Student: The target is LuxR-type DNA-binding HTH domain containing protein, from viral metagenome.
Target sequence: MSKIRIGTDNLDKRLVNPMTESELELVKLLCLPHKLICEKLGISYGALKTRVKRVMDKYGVENQRALIVKVLVMDWLHITDFEYREFADE
Starting antibody, with VH and VL each numbered sequentially from 1: VH: EVQLLQSGAELVRPGALVKLSCKASGFDFTNNLTHWVKQRPEQGLEWFGWIYPKNGDTIYDPKFQGKASITADTSSNTAYLQLSSLTSEDTAVYYCAGRDDELEAVAYWGQGTSVTVSS VL: DVLMTQTPLSLPVSLGDQASISCRSSQSLYFHPEDVLLEWYLQKPGQSPKLLIYKVSNRFSGVPDRFSGSGSGTDFTLKISRVEAEDLGVYYCFQDSLVTDTFGGGTKLEIK

The predicted pose of the binder on its target:
Amino acid sequence: MSKIRIGTDNLDKRLVNPMTESELELVKLLCLPHKLICEKLGISYGALKTRVKRVMDKYGVENQRALIVKVLVMDWLHITDFEYREFADE
Amino acid sequence: EVQLLQSGAELVRPGALVKLSCKASGFDFTNNLTHWVKQRPEQGLEWFGWIYPKNGDTIYDPKFQGKASITADTSSNTAYLQLSSLTSEDTAVYYCAGRDDELEAVAYWGQGTSVTVSS
Amino acid sequence: DVLMTQTPLSLPVSLGDQASISCRSSQSLYFHPEDVLLEWYLQKPGQSPKLLIYKVSNRFSGVPDRFSGSGSGTDFTLKISRVEAEDLGVYYCFQDSLVTDTFGGGTKLEIK
Repeated sequence: MSKIRIGTDNLDKRLVNPMTESELELVKLLCLPHKLICEKLGISYGALKTRVKRVMDKYGVENQRALIVKVLVMDWLHITDFEYREFADE
Repeated sequence: EVQLLQSGAELVRPGALVKLSCKASGFDFTNNLTHWVKQRPEQGLEWFGWIYPKNGDTIYDPKFQGKASITADTSSNTAYLQLSSLTSEDTAVYYCAGRDDELEAVAYWGQGTSVTVSS
Repeated sequence: DVLMTQTPLSLPVSLGDQASISCRSSQSLYFHPEDVLLEWYLQKPGQSPKLLIYKVSNRFSGVPDRFSGSGSGTDFTLKISRVEAEDLGVYYCFQDSLVTDTFGGGTKLEIK
């Protein structure tokens, strides 16, 4: 079963952050290129894919974009908690 | 010299179980993904799943969930694909392929193992 | 799930022609542009697939410079500037960007 959610859904659930420190550490980095995430966490690409899969399954989302949106909507992370990298012109 | 050497052809009956092997050499098998790829006669390539040998974690294409079991033995640098409850739809060539994490691509391919399910 | 759609399914050519093969994904293959892990493979009859292009546009070792890849977002293209006999076979695109991976349906490059 699946449901499409909007940002005001589950407001009462926002008061509890179910995520572990390891899960939070991972999700804060998901805006970075995967290679850089692997370097920062000291893991291989396979380990990264596995960890992302496990977090997506645990929190019931189909992809990384939905995962990031969900953690923000649920107020489990703030937008300022994320790391990102900008491209520079040469 | 990277090599993925796959086990020999299998001729099996419907409902049987078969276990295919893929022995890696010349690259870091333990820390790179091993993929399994199915190709039915005169059909395209279908990604079946991968294993991360270091910890045994697997991800499968949902349409093959429950059909197969992918395992790995890091002491022998060998990945395995076990197929159960075989039907004619399982008649195919099965490839193993190794990802090169530094290249960021699936670069190394085995020669393929033919599985024929015949009643 | 991501669908990878290749066009055309069959591409008849004369030797020396330019060939162009399209691969389109049902969703964007990246959250960050460096994560576009789109690969191209050639499978000749009776052989295993061989890597040609990785990360959209990088040629694998030993691949002639007549092969080039391009694209972004959902649209990707493989071009062969001057087709040679050794280039005949079936071409597949493959995405390695998402948690599960996907091949395109294949494009057969064959003599007219």
All structures and binding changes here are computed predictions, not measurements. Take the first mutant: VH Glu102Gln with VL Ser28Val, Phe31Tyr and Asp101Pro. Glu102 grazes target Lys35, Ser28 grazes Arg65, Phe31 lies against Leu30, Cys31, Arg65 and Ile68, and Asp101 forms a salt bridge with Lys49. Would this mutant outcompete the baseline for the target?

Tutor: Plausibly not; the two are predicted to be evenly matched, so the baseline stays. Tyr31 now rests on target Phe87, while the other three new residues make no lasting contact. Tyr31 keeps an aromatic ring to offer Phe87, which may help offset the lost salt bridge.

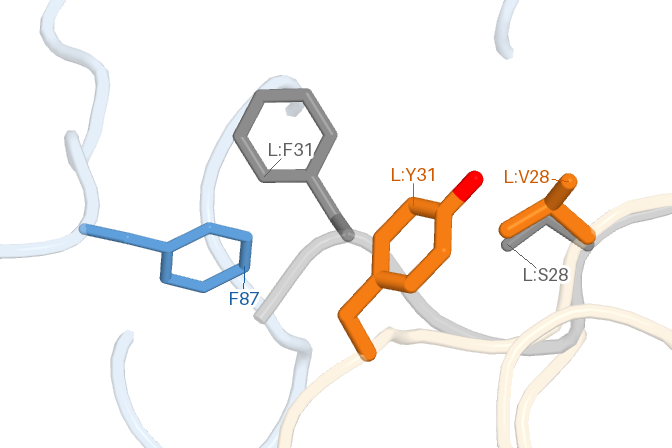
VL Phe31Tyr and Ser28Val near target Phe87, with old side chains gray, new ones orange and the target blue, the old binder laid onto the new pose. Each close-up shows one of several predicted models, with close polar atoms joined by dashes; the description keeps to bonds found in a majority of the models.

Student: Next, VH Arg99Lys and Asp101Glu with VL Glu34Pro and Asp35Gly. Arg99 rests on target Tyr45, and Asp101's side chain hydrogen-bonds to Tyr45's backbone. Glu34 touches Pro33 and pairs with Arg85; Asp35 touches Pro33 and His34, and its side chain bonds to His34's backbone. Do these mutations improve binding?

Tutor: No, they are predicted to make it much worse. The model can't place this mutant reliably, so there are no new contacts to read. Proline and glycine lack the acidic groups that met Arg85 and His34, a likely part of the loss.

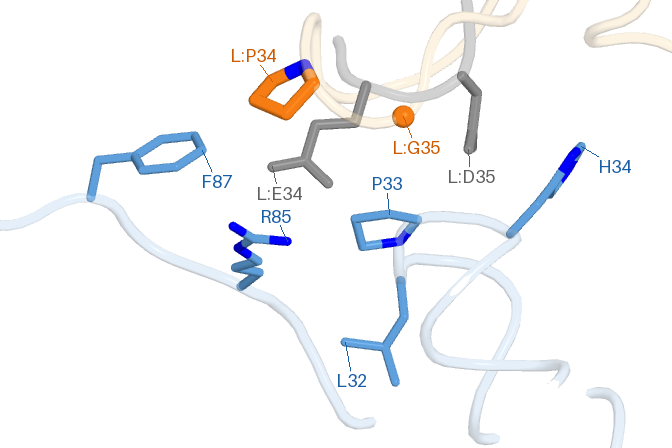
VL Glu34Pro and Asp35Gly near target Leu32, Pro33, His34, Arg85 and Phe87.

Student: Against the same baseline, VH Tyr52Pro and Arg99Trp join VL Asp96Tyr and Asp101Asn. Tyr52 hydrogen-bonds to target Ser44 and covers Ser44, Gly46 and Ala47. Arg99 sits on Tyr45. Asp96 pairs with Lys49 and bonds to Tyr45 through its own backbone; Asp101 also pairs with Lys49. Any binding penalty?

Tutor: Yes, a large one is predicted, again without a trustworthy pose. Proline has neither tyrosine's ring nor its polar hydroxyl, which may hurt beside Ser44, but four mutations share the result.

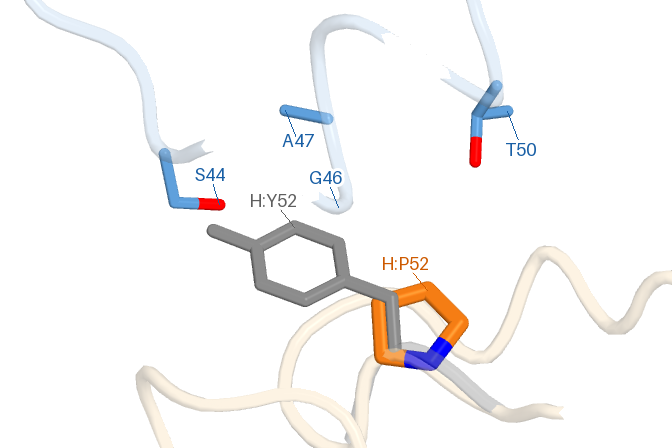
VH Tyr52Pro near target Ser44, Gly46, Ala47 and Thr50, the mutant laid onto the earlier design's pose.

Student: What about VH Asp101Glu with VL Tyr30Arg? Asp101's side chain bonds to target Tyr45's backbone, and Tyr30 grazes Arg65. Would this mutant outcompete the baseline?

Tutor: No, plausibly it would lose. Glu101 only skims Tyr45, and although Arg30's backbone bonds to target Arg65, VH Glu104 lets go of Lys35. Putting a positive side chain near Arg65 may cost something, though the two mutations can't be separated.

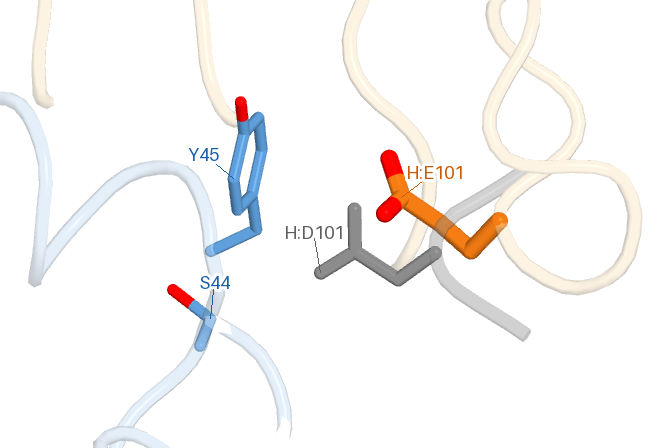
VH Asp101Glu near target Ser44 and Tyr45.

Student: Now VH Leu33Ile with VL Phe31Tyr, Asp35Gln and Val99Gly. Leu33 sits on target Gly46; Phe31 covers Leu30, Cys31, Arg65 and Ile68; Asp35 touches Pro33 and His34 and bonds to His34's backbone; Val99 lies on Lys53 and Met56. Do they improve binding?

Tutor: No, the prediction is roughly neutral, and the baseline holds. Ile33 reaches target Tyr45, Gly46 and Lys49. Gln35 still touches Pro33 and His34 but drops the bond, Tyr31 finds no steady partner, and Gly99 merely skims Lys53 and Met56. Isoleucine is as greasy as leucine, and its wider contact may balance the losses.

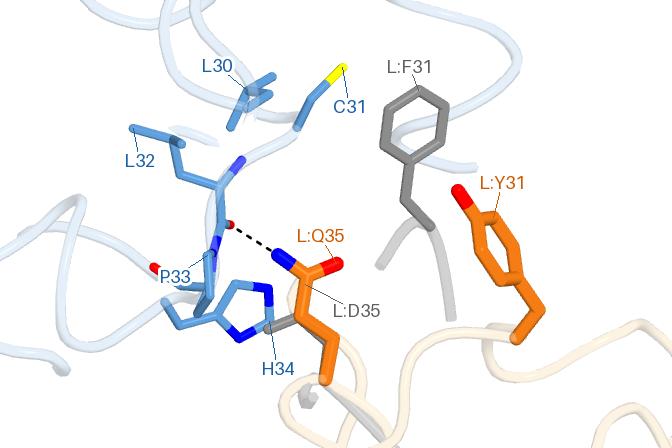
VL Phe31Tyr and Asp35Gln near target Leu30, Cys31, Leu32, Pro33 and His34, the old binder laid onto the new pose.

Student: Then VH Tyr52Ile with VL Glu34Tyr, Asp35Glu and Asp96Arg. Tyr52 bonds to target Ser44 and covers Gly46 and Ala47, Glu34 pairs with Arg85, Asp35 holds His34's backbone, and Asp96 pairs with Lys49. Any binding penalty?

Tutor: Yes, a large penalty is predicted, and the mutant has no dependable pose. Arg96 swaps a negative charge for a positive one near target Lys49, so repulsion may contribute.

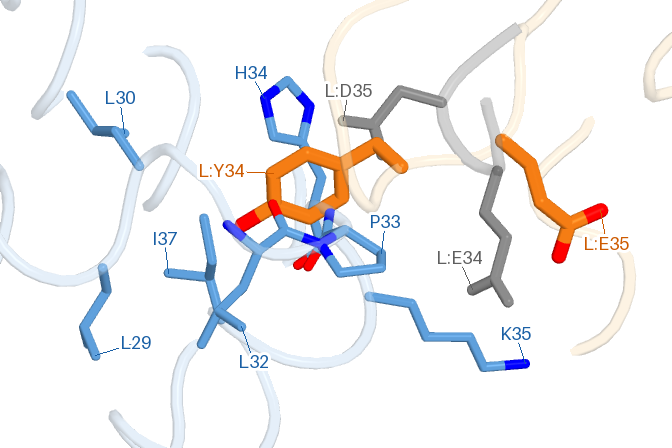
VL Glu34Tyr and Asp35Glu near target Leu29, Leu30, Leu32, Pro33, His34, Lys35 and Ile37, the mutant laid onto the earlier design's pose.

Student: Next come VH Tyr52Lys and Asp101Asn with VL Asp96Asn and Asp101Thr. Tyr52 has its Ser44 bond and its cover over Gly46 and Ala47, VH Asp101 bonds to Tyr45's backbone, and both VL aspartates pair with target Lys49. Would this mutant outcompete the baseline?

Tutor: No, plausibly it would lose by a wide margin, with its placement left unresolved. Three negative charges go and a positive one arrives, which probably weakens attraction to a surface containing Lys49 and Lys53.

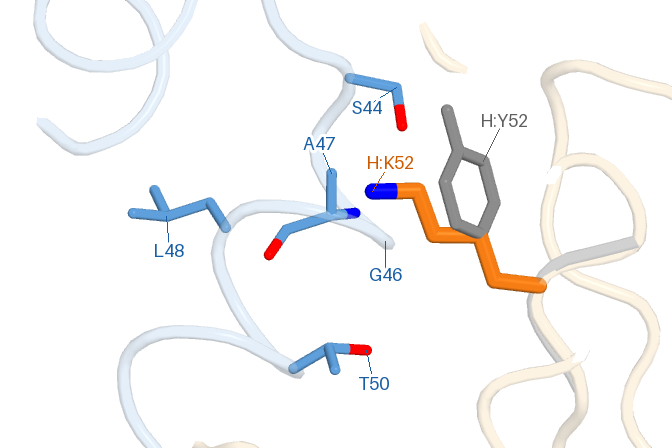
VH Tyr52Lys near target Ser44, Gly46, Ala47, Leu48 and Thr50, the mutant laid onto the earlier design's pose.

Student: A pair in VH: Leu33Phe and Asp101Leu. Leu33 sits on target Gly46, and Asp101 bonds to Tyr45's backbone. Do they improve binding?

Tutor: No, binding is predicted to become much worse, and no reliable contacts emerge. Phenylalanine is bulkier than leucine and may crowd this spot, but Asp101Leu could equally be responsible.

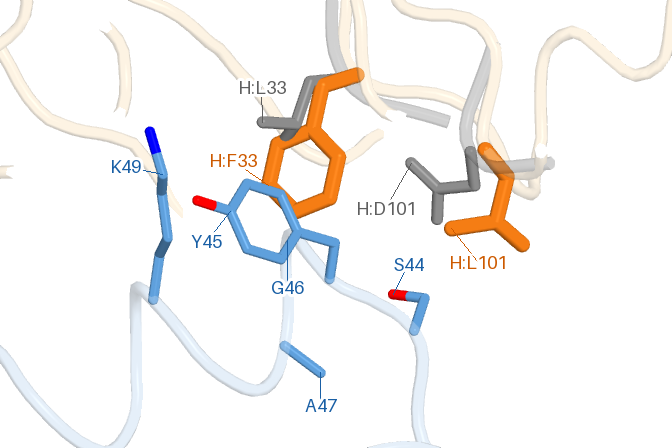
VH Leu33Phe and Asp101Leu near target Ser44, Tyr45, Gly46, Ala47 and Lys49, the mutant laid onto the earlier design's pose.

Student: In VL, Asp96Leu and Val99Ser. Asp96 pairs with target Lys49 and bonds to Tyr45 through its backbone; Val99 lies on Lys53 and Met56. Any binding penalty?

Tutor: None predicted, and no bonus either, so the baseline remains. Leu96's backbone now bonds to target Lys49, while Ser99 just grazes Lys53, Met56 and Glu62. That backbone bond needs no particular side chain, which may cushion the loss of the salt bridge.

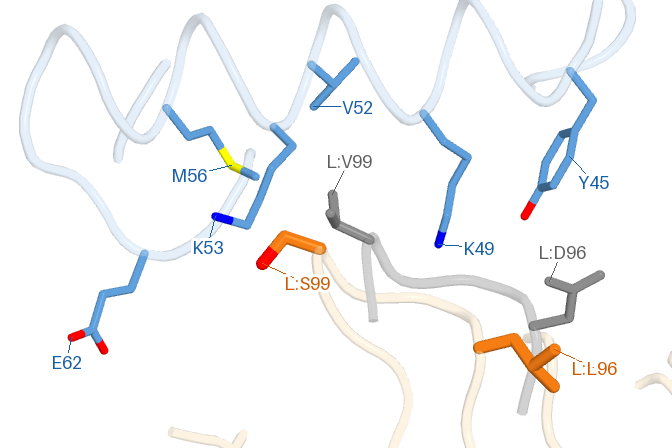
VL Val99Ser and Asp96Leu near target Tyr45, Lys49, Val52, Lys53, Met56 and Glu62.

Student: Back in VH, Asn31Gly and Trp50Arg. Asn31 skims target Ser44, and Trp50 lies on Lys49. Would this mutant outcompete the baseline?

Tutor: No, plausibly it would lose. Gly31 still skims Ser44, and Arg50 still lies on Lys49, but now as positive against positive. That repulsion is the likeliest reason.

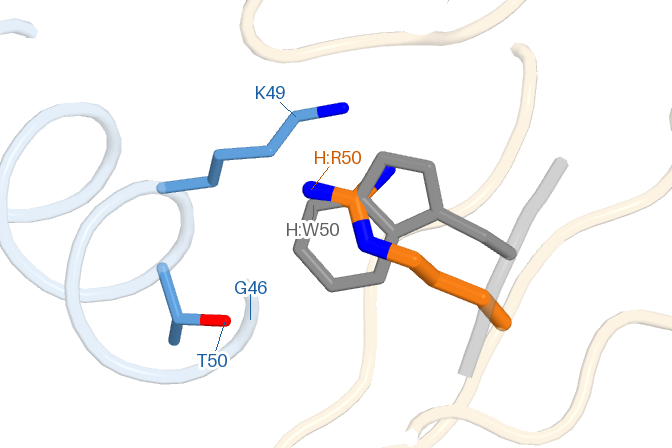
VH Trp50Arg near target Gly46, Lys49 and Thr50.

Student: Now VH Arg99Phe with VL Asp96Tyr. Arg99 rests on target Tyr45; Asp96 pairs with Lys49 and bonds to Tyr45 through its backbone. Do they improve binding?

Tutor: Yes, by prediction, and this mutant becomes the baseline. Phe99 stays on target Tyr45, while Tyr96 only grazes Tyr45 and Lys49. Elsewhere, VH Glu104 gains a hydrogen bond to His34, which may help repay the lost salt bridge. The contacts don't show which mutation matters more.

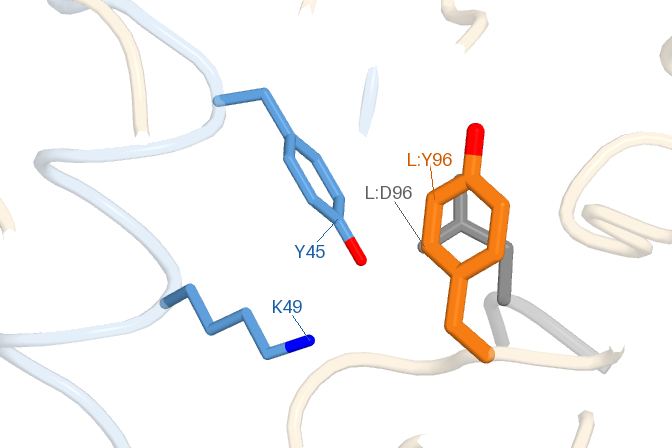
VL Asp96Tyr near target Tyr45 and Lys49.

Student: On that new baseline, VH Leu33Asn and Asp101Ser join VL Phe31Leu and Leu98Val. Leu33 touches target Tyr45 and Gly46. Asp101 touches Ser44 and bonds to Tyr45's backbone. Phe31 covers Cys31, Gln64, Arg65 and Ile68; Leu98 covers Tyr45, Leu48, Lys49 and Val52. Any binding penalty?

Tutor: Yes, a large one is predicted, and the pose can't be trusted. Polar Asn33 is a poor replacement for a greasy side chain next to Tyr45, though the blame may be shared.

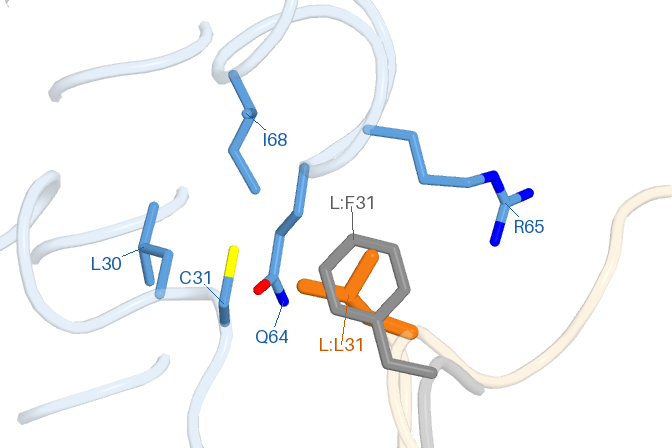
VL Phe31Leu near target Leu30, Cys31, Gln64, Arg65 and Ile68.

Student: Next, VH Tyr52Glu and Phe99Arg with VL Phe31Leu and Leu37Phe. Tyr52 bonds to target Ser44 and covers Gly46, Ala47 and Thr50. Phe99 rests on Tyr45, Phe31 on Cys31, Gln64, Arg65 and Ile68, and Leu37 on His34 and Tyr45. Would this mutant outcompete the baseline?

Tutor: Yes, plausibly it would, and it becomes the baseline. The binder settles in a shifted position. Glu52 keeps the bond to target Ser44, and its side chain adds bonds to the backbones of Gly46 and Ala47. Arg99 stays on Tyr45, Leu31 keeps only Gln64, and Phe37 only His34. Glutamate's polar, acidic group seems well suited to those bonds, though no single mutation earns the credit.

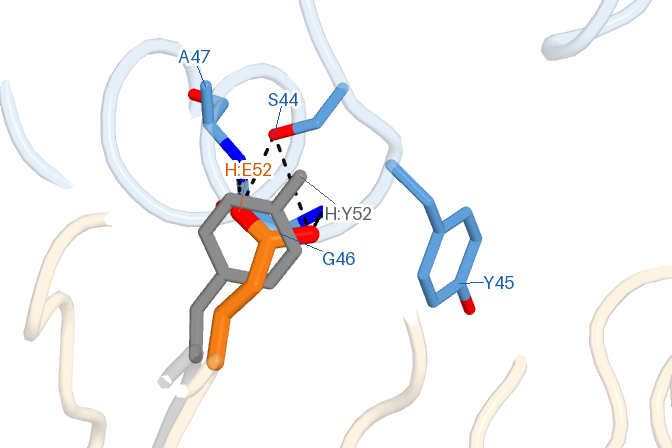
VH Tyr52Glu near target Ser44, Tyr45, Gly46 and Ala47, the old binder laid onto the new pose.

Student: From there, VH Thr30Pro, Asn55Thr and Thr58Lys with VL Tyr96Glu. Thr30 touches nothing lasting, Asn55 skims target Ser44 and Ala47, Thr58 skims Thr50, and Tyr96's backbone bonds to Lys49. Do they improve binding?

Tutor: Yes, by prediction, and all four carry into the new baseline. Glu96 keeps the backbone bond to target Lys49, Thr55 skims only Ser44, Lys58 still skims Thr50, and Pro30 touches nothing. VH Asp57 now also covers Gly46 and Ala47. A negative charge at VL 96 probably suits nearby Lys49.

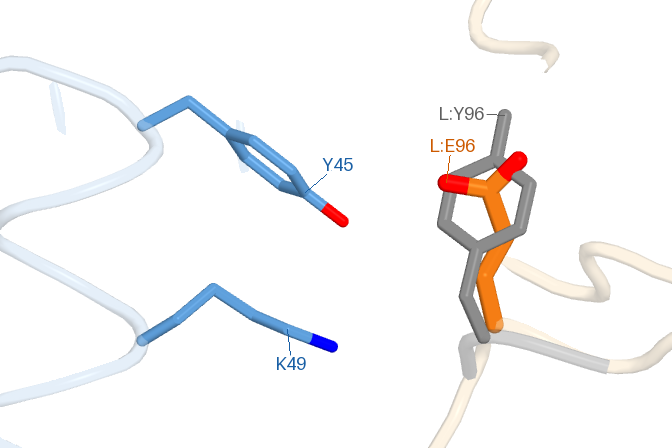
VL Tyr96Glu near target Tyr45 and Lys49.

Student: Two reversals follow: VH Pro30Thr and VL Phe37Leu. Pro30 has no lasting contact, and Phe37 skims target His34 and Tyr45. Any binding penalty?

Tutor: None predicted, and no bonus either; the baseline keeps Pro30 and Phe37. Thr30 still touches nothing, and Leu37 skims only Tyr45. Both side chains at VL 37 are greasy and lightly engaged, so the swap probably matters little.

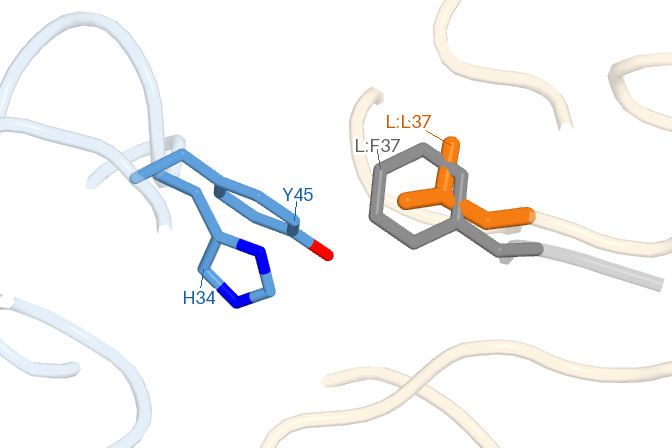
VL Phe37Leu near target His34 and Tyr45.

Student: In VL, Phe37Tyr and Leu98Val. Phe37 skims target His34 and Tyr45, and Leu98's backbone bonds to Lys49. Would this mutant outcompete the baseline?

Tutor: No, plausibly it would lose. Tyr37 gains a hydrogen bond to target His34, and Val98 lies on Lys49, Val52 and Gln64 but gives up its backbone bond. VL Ser97 picks up such a bond as Glu96 drops its own. These contacts don't really explain the loss.

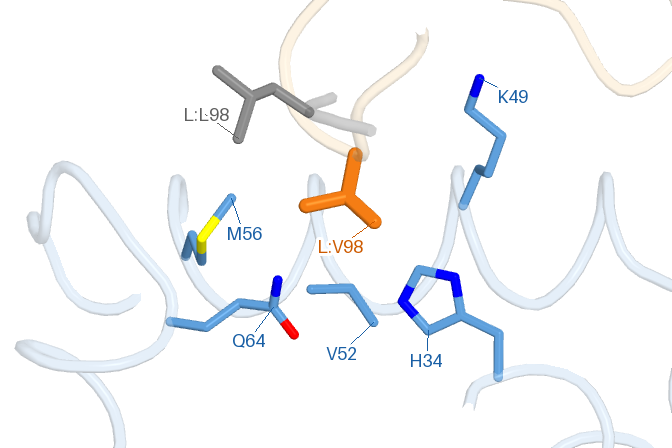
VL Leu98Val near target His34, Lys49, Val52, Met56 and Gln64, the old binder laid onto the new pose.

Student: Now VH Ile59Val and Arg99Leu with VL Pro33Leu and Asp35Thr. Ile59 covers target Lys49, Thr50 and Lys53; Arg99 rests on Tyr45; VL Pro33 rests on Phe87; Asp35 touches target Pro33 and His34 and bonds to His34's backbone. Do they improve binding?

Tutor: No, they are predicted to make it much worse. Val59 reaches only target Lys53, Leu99 stays on Tyr45, Leu33 loses Phe87, and Thr35 touches His34 without the bond. The binder also shifts, and VH Glu52 loses Ser44. Valine is smaller than isoleucine, which may explain its shorter reach.

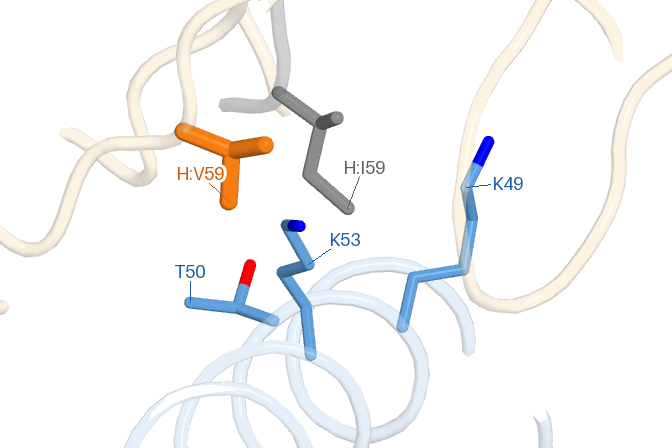
VH Ile59Val near target Lys49, Thr50 and Lys53.

Student: And VH Thr55Arg, Ile59Leu and Arg99Phe with VL Ser97Leu? Thr55 skims target Ser44, Ile59 covers Lys49, Thr50 and Lys53, Arg99 rests on Tyr45, and Ser97 skims His34 and Lys49. Any binding penalty?

Tutor: Yes, a large one is predicted. Leu59 keeps only target Lys53, while Arg55, Phe99 and Leu97 touch the same residues as before. VH Asp57 loses its bond to Thr50, and VL His32 loses Leu32 and Phe87. Leucine's different shape may fit less well at VH 59, but the mutations can't be separated.

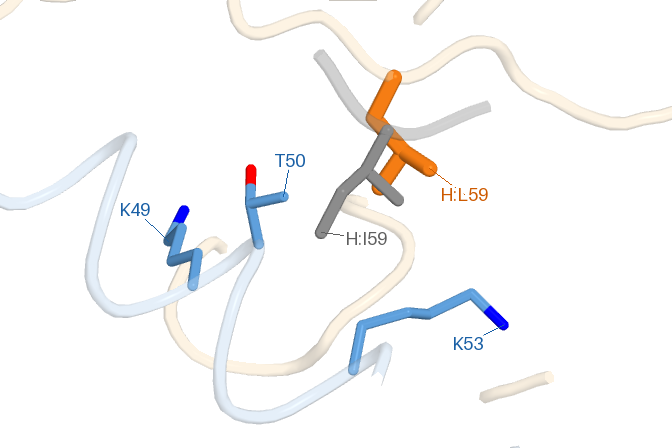
VH Ile59Leu near target Lys49, Thr50 and Lys53.

Student: Which design leads overall, and how does it differ from the start?

Tutor: The one carrying VH Thr30Pro, Tyr52Glu, Asn55Thr and Thr58Lys with VL Phe31Leu, Leu37Phe and Asp96Glu; VH Arg99 is back to its original identity. It is predicted to bind far better than the start.
Best design: VH: EVQLLQSGAELVRPGALVKLSCKASGFDFPNNLTHWVKQRPEQGLEWFGWIEPKTGDKIYDPKFQGKASITADTSSNTAYLQLSSLTSEDTAVYYCAGRDDELEAVAYWGQGTSVTVSS VL: DVLMTQTPLSLPVSLGDQASISCRSSQSLYLHPEDVFLEWYLQKPGQSPKLLIYKVSNRFSGVPDRFSGSGSGTDFTLKISRVEAEDLGVYYCFQESLVTDTFGGGTKLEIK

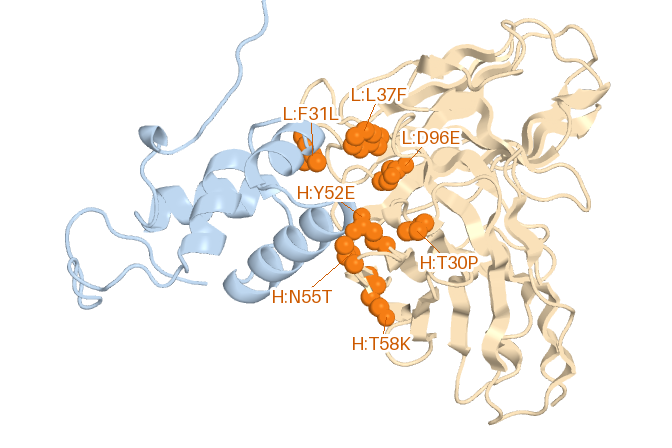
The whole final complex, target pale blue and binder pale orange, with side chains that differ from the start as orange spheres.

Student: So what does this target want from a binder?

Tutor: The predictions favor an acidic, hydrogen-bonding side chain at VH 52, where glutamate meets target Ser44 and Gly46; proline, isoleucine and lysine appear only in heavily losing mutants. Near Lys49, they favor Trp50 in VH over arginine, and glutamate at VL 96. Leucine and tyrosine there can be tolerated, but arginine looks risky.

At VH 33, keep a mid-sized greasy residue, leucine or isoleucine, against Tyr45. At VH 59, keep isoleucine across Lys49, Thr50 and Lys53. In VL, keep Glu34 for Arg85 and Asp35 for His34, although glutamine at 35 passes in one neutral mutant. Leu98 also looks worth keeping.

VH 99 is less clear: arginine and phenylalanine each appear in winning mutants, so context matters. VH Asp101 is uncertain too, since its replacements all sit in losing mutants, yet its bond to Tyr45 vanishes in several neutral ones. VL 99 tolerates glycine or serine. Above all, avoid adding positive charge beside the target's lysines and arginines, and remember that most of these lessons come from mutations tested together.